# Redesigning a nanobody against a DUF1934 protein

The target is a DUF1934 domain-containing protein from an Erysipelotrichaceae bacterium.

Target sequence: MGSHSIVVHIQIIDHLDREPTQSYECSALYHDQPLSLSYLEKDQTTKVNLILNETEWILHRDAQWQTHIIFQLNGSGTFRVISDQGEMRGQVKILKHHIDAHQLSITYKLIMEDSVITYQTLTYTMKGAQA

Starting nanobody, numbered sequentially along the chain: QVQLQESGGGLVQPGGSLRLSCAASGRTFSNALDSWFRQAPGKEREFVAVAFFRVGRKFYADSVQGRFTVSRDDAKNTVYLQMNSLKPEDTAVYYCAIERFPALESDYDYWGQGTQVTVSS

All structures and effects on binding described here are computed predictions, not measurements.

(1) Q: Binder S30 in CDR1 grazes target D17, while S106 in CDR3 hydrogen-bonds to target E41. What do S30R and S106R do? A: The pair is predicted to be tolerated but brings no gain, so the starting design remains the running best. R30 only brushes target L16 and D17, and R106 trades the hydrogen bond for packing against target K42. Neither arginine finds a salt bridge, which may be why the added charge achieves little.

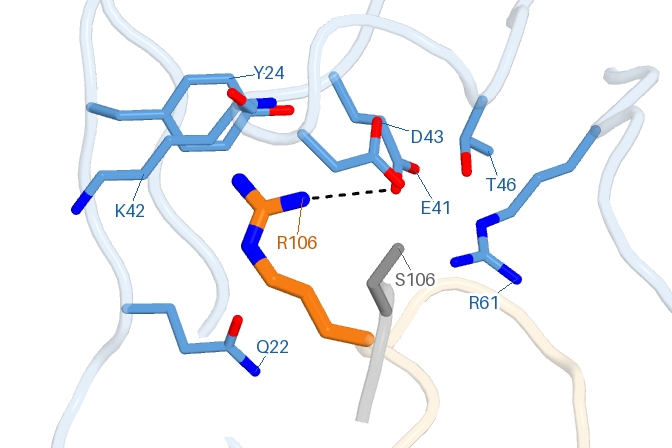
S106R near target E41, K42 and D43, with the old side chain in gray, the new one in orange and target residues in blue. Only one of the repeated predictions is pictured each time, with dashes for its possible hydrogen bonds; the text follows the consensus of the predictions, so the two can differ.

(2) Q: Binder F52 in CDR2 rests on target M88, M112 and I117. In CDR3, P102 lies against target W65 and V81, its backbone hydrogen-bonded to T67. How do F52Y and P102S fare? A: The modelled interaction gets weaker, and both are dropped. Y52 loses target M112, S102 gives up the proline's contacts, and binder F101 leaves target F79. More polar side chains probably suit this hydrophobic surface poorly.

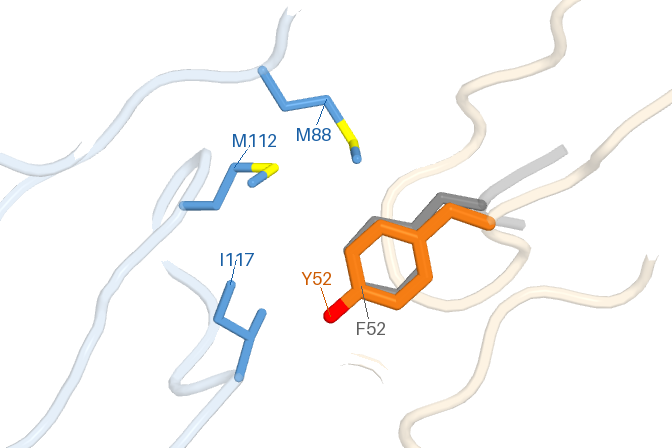
F52Y beside target M88, M112 and I117.

(3) Q: Binder R54 in CDR2 skims target S115, V116 and I117, and E99 in CDR3 skims target Q64 and W65. What follows from R54K and E99Q? A: The modelled interface improves, making this variant the running best. K54 now packs against target I117, while Q99 stays at the edge of W65. The slimmer lysine may fit better, or removing the glutamate's charge may help.

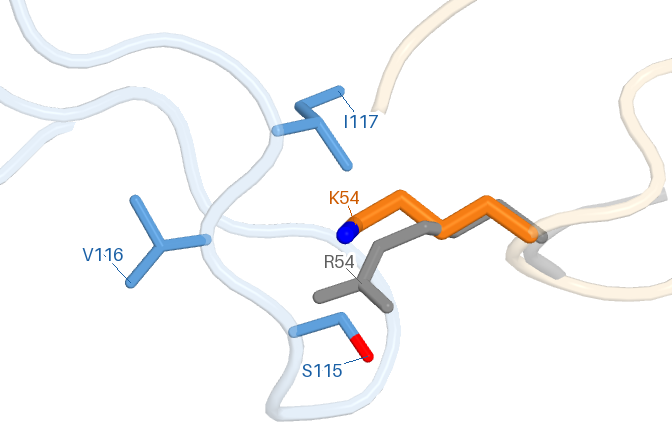
R54K alongside target S115, V116 and I117.

(4) Q: Binder F29 in CDR1 lightly touches target D17 and E19, and V55 in CDR2 sits against target M112. What happens with F29Y and V55G? A: They are predicted to be severely damaging and are discarded. The binder cannot be placed reliably, so there are no new contacts to interpret. Glycine might remove useful packing and loosen CDR2, but that is conjecture.

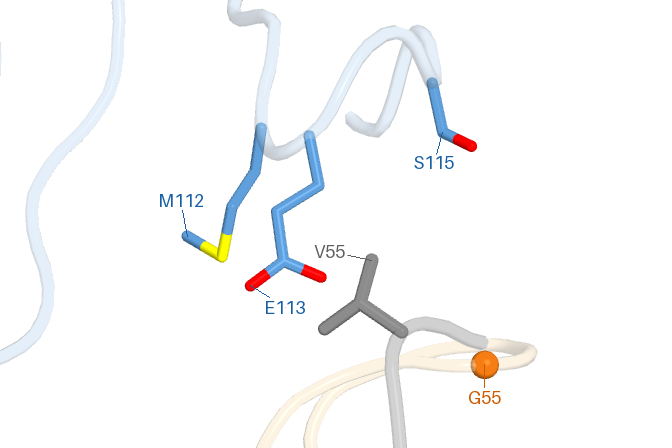
V55G with target M112, E113 and S115.

(5) Q: Binder N31 in CDR1 packs against target I117 and hydrogen-bonds to its backbone, while F59 in CDR2 covers target Q85, G86 and M88. What about N31D and F59Y? A: The modelled interface deteriorates, leaving the running best unchanged. Y59 keeps its packing and adds a hydrogen bond to the target E87 backbone. D31, however, loses target I117 and sits near D17, so lost contact and charge repulsion are plausible causes.

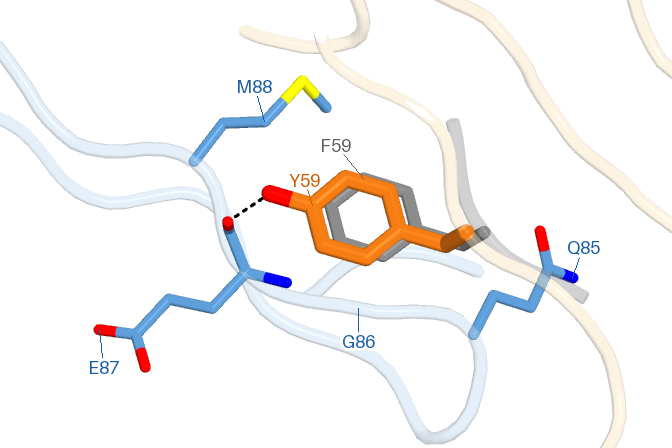
F59Y next to target Q85, G86, E87 and M88.

(6) Q: Binder L104 in CDR3 nestles against target L59, Y108 and L122, while binder F59 and P102 sit as described above. How does a variant with F59Y, P102I and L104N compare? A: It is predicted to be damaging and is set aside. Y59 again bonds to the target E87 backbone but packs only against G86, and I102 moves to target L110 and T118. N104 swaps its hydrophobic contacts for a hydrogen bond to target Q120, probably a poor trade, though any of the substitutions could contribute.

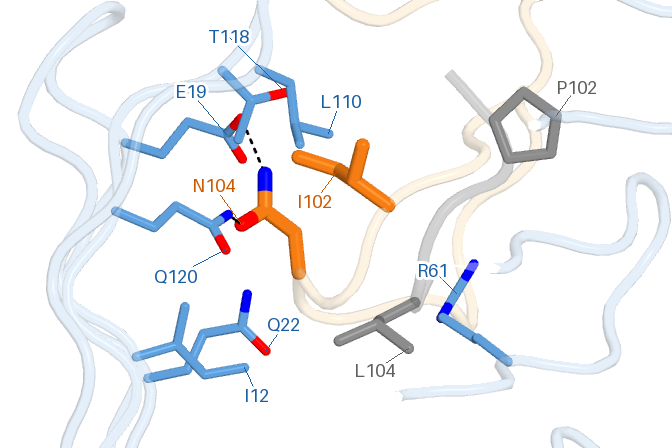
L104N and P102I near target L110, T118 and Q120, with the old binder laid onto the new pose.

(7) Q: Binder P102 contacts target W65, T67 and V81, and its neighbor A103 just reaches target R61, T67, L110 and T118. What comes of P102F and A103Y? A: The modelled interaction gets weaker, so neither is kept. F102 packs only against target T67, while Y103 reaches target D14 and E19 and makes a backbone hydrogen bond to R61. Binder L104 loses target L59, suggesting that the bulky rings displace the loop.

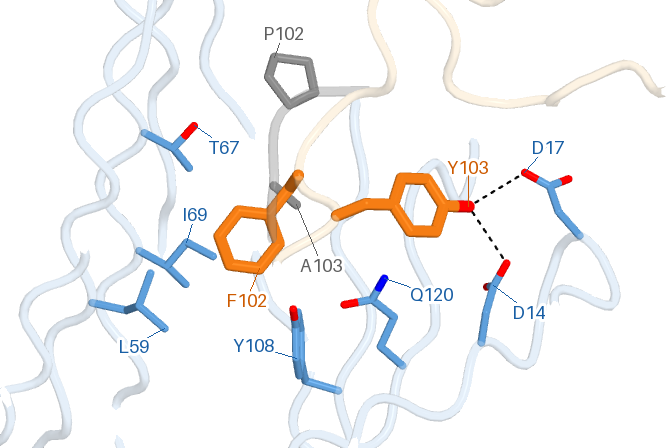
P102F and A103Y among target D14, L59, T67 and Q120.

(8) Q: Binder F52 lies on target M88, M112 and I117, and E105 in CDR3 makes glancing contact with target E41, R61 and Q120. What do F52L and E105G change? A: Together they are predicted to be advantageous, and both join the running best. L52 keeps the same hydrophobic partners, while the backbones of G105 and L104 hydrogen-bond to target R61 and Q120, respectively. Glycine may let the loop settle while removing a negative charge near target E41.

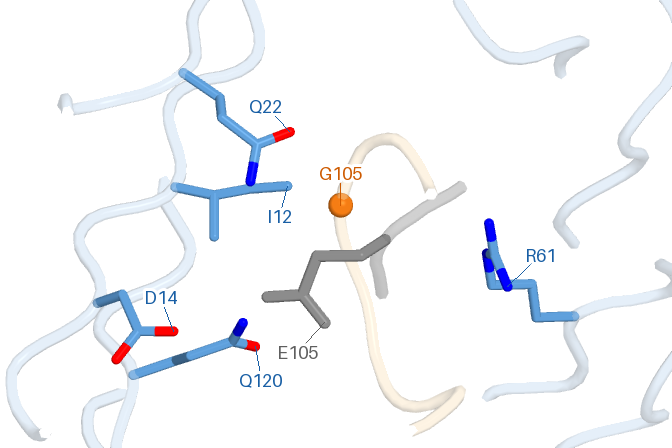
E105G near target Q22, R61 and Q120.

(9) Q: Binder A103 now rests on target T118, and L104 meets target L59 and L122, with a backbone bond to Q120. How do A103V and L104I perform? A: The modelled interaction gets stronger, and both are carried forward. Those contacts persist, V103 adds a backbone hydrogen bond to target R61, and I104 also reaches target I12 and V48. These beta-branched side chains may fill the site better while steadying an extended backbone.

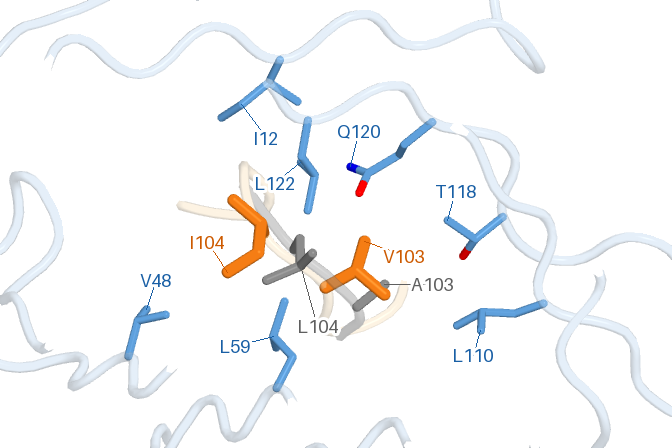
L104I and A103V with target I12, V48, L59, T118 and L122.

(10) Q: Binder L33 in CDR1 packs against target W65 and M88, and the S106 backbone now hydrogen-bonds to target R61. What is the effect of L33V and S106R? A: The modelled interface deteriorates sharply, and the variant is rejected. V33 has no lasting contact, while R106 forms a salt bridge with target D14, touches E19 and bonds to the P20 backbone. Since S106R is tolerated in variant 1, valine's shorter reach is the likelier cause, although the arginine sits differently here.

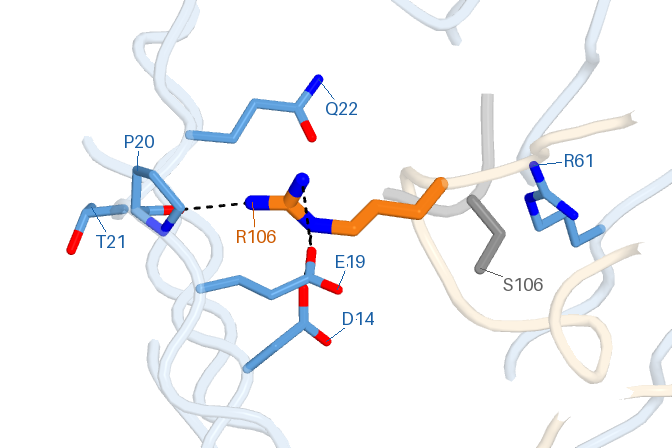
S106R beside target D14, E19, P20 and R61.

(11) Q: Binder R57 in CDR2 hydrogen-bonds to the target E87 backbone, and I104 packs among target I12, V48, L59 and L122. Where do R57W and I104L lead? A: The modelled interaction is about the same, so the running best stands. W57 keeps the bond and spreads over target G86, E87 and M88, while L104 loses target V48 and binder F59 loses target M88. Gains and losses may cancel, or leucine may simply serve about as well as isoleucine.

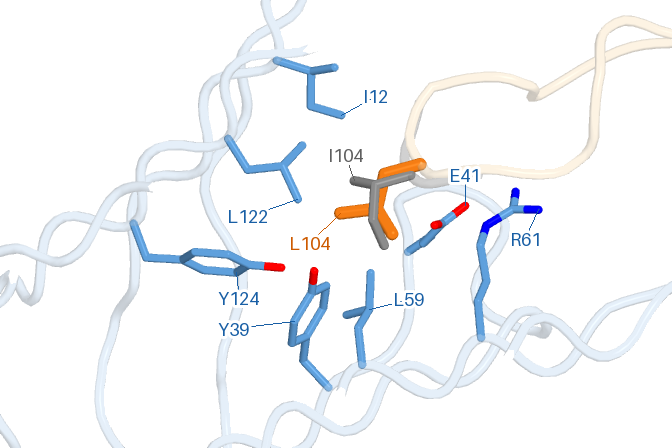
I104L among target I12, L59 and L122.

(12) Q: Binder R27 in CDR1 has no stable partner at this stage, whereas F101 in CDR3 sits among target F79, V81, M88 and I117. What happens with R27S and F101Y? A: The modelled interaction gets much weaker, and neither is retained. S27 also lacks a partner, Y101 loses target F79, and binder L52, V103 and I104 all shed some packing. The likely problem is a hydroxyl in a hydrophobic pocket, though losing the arginine's charge could also matter.

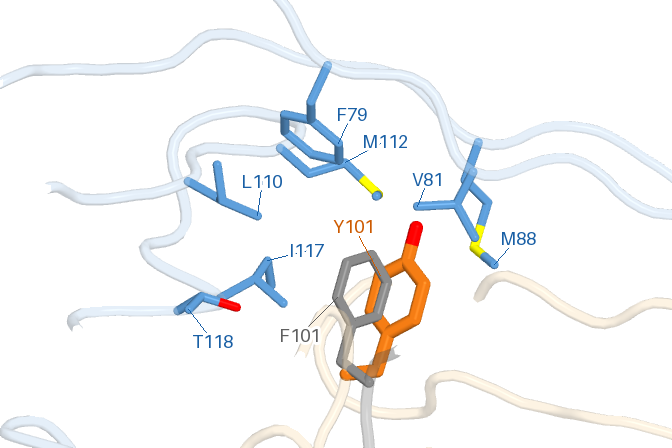
F101Y surrounded by target F79, V81, M88 and I117.

(13) Q: In CDR3, binder D107 grazes target Q22, E41 and R61, while binder Y108 and D109 make no consistent contact. What do D107N, Y108E and D109I bring? A: The modelled interface improves, and this variant becomes the running best. N107 hydrogen-bonds to target E41 and D43, E108 stays unengaged, and I109 brushes target Q64. Replacing an acid with a hydrogen-bond donor beside acidic target residues plausibly explains the gain, but D107N is not tested alone.

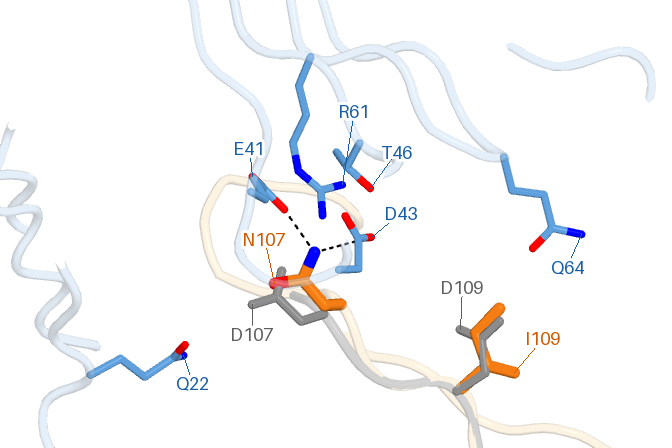
D107N and D109I with target E41, D43 and Q64.

(14) Q: Binder L33 leans on target W65 and M88, and N107 bonds to target E41 and D43. How do L33N and N107K turn out? A: The pair is predicted to be highly damaging and is left behind. N33 makes no steady contact, K107 only skims target R61, and binder K54 lets go of target V116 and I117. As in variant 10, losing the leucine's packing may be costly, here compounded by the lost asparagine bonds.

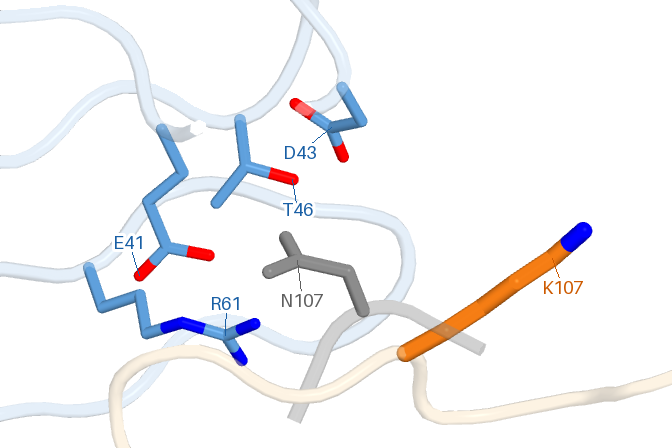
N107K near target E41, D43, T46 and R61.

(15) Q: Binder N31 packs against target I117 and bonds to its backbone, while the G105 backbone now bonds to target Q22. What results from N31Y and G105V? A: The modelled interface deteriorates greatly, so the running best holds. Y31 still touches target I117 but bonds to D14 instead, and the V105 backbone bonds to target R61. Binder K54, S106 and N107 lose hydrogen bonds, suggesting that the added bulk shifts the loops.

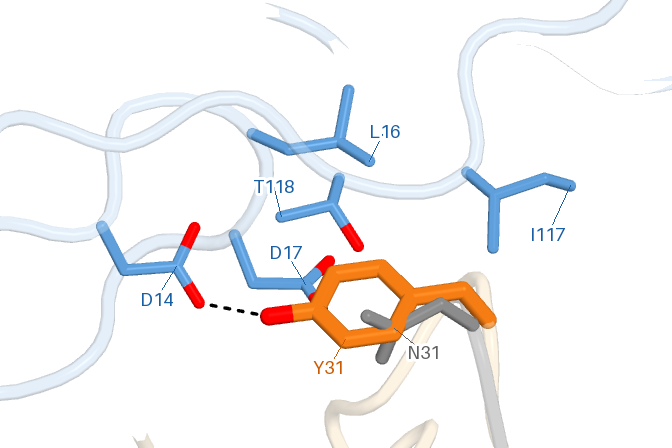
N31Y beside target D14, D17 and I117.

The best design overall is variant 13, which carries F52L, R54K, E99Q, A103V, L104I, E105G, D107N, Y108E and D109I. Its modelled interface is far better than the starting one and is predicted with confidence.

Final sequence: QVQLQESGGGLVQPGGSLRLSCAASGRTFSNALDSWFRQAPGKEREFVAVALFKVGRKFYADSVQGRFTVSRDDAKNTVYLQMNSLKPEDTAVYYCAIQRFPVIGSNEIYWGQGTQVTVSS

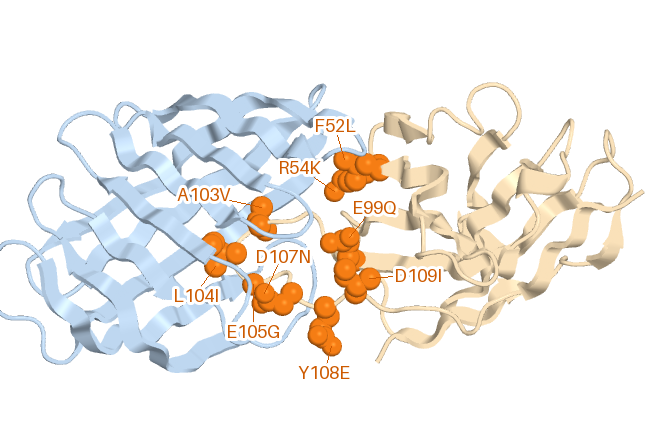
The whole final complex, with the target in pale blue, the binder in pale orange and side chains that differ from the start as orange spheres.

For this target, the predictions favor a hydrophobic CDR3 core: phenylalanine at binder position 101 against target F79, V81 and M88, proline at 102 beside target W65, compact valine at 103, and isoleucine or leucine at 104 against target I12, L59 and L122. Binder L33, L52, V55 and F59 extend that packing across target W65, M88 and M112. Around the core, they favor asparagine at 31 and lysine at 54 for bonding to the backbone of target I117 and V116, glycine at 105, and asparagine at 107 facing target E41 and D43.

Because substitutions always come in groups, the cautions are inferences. The predictions lean against polar groups in the core, shorter side chains at binder positions 33 and 55, an acid at 31, lysine at 107, and extra bulk such as rings at 31, 102 and 103 or valine at 105.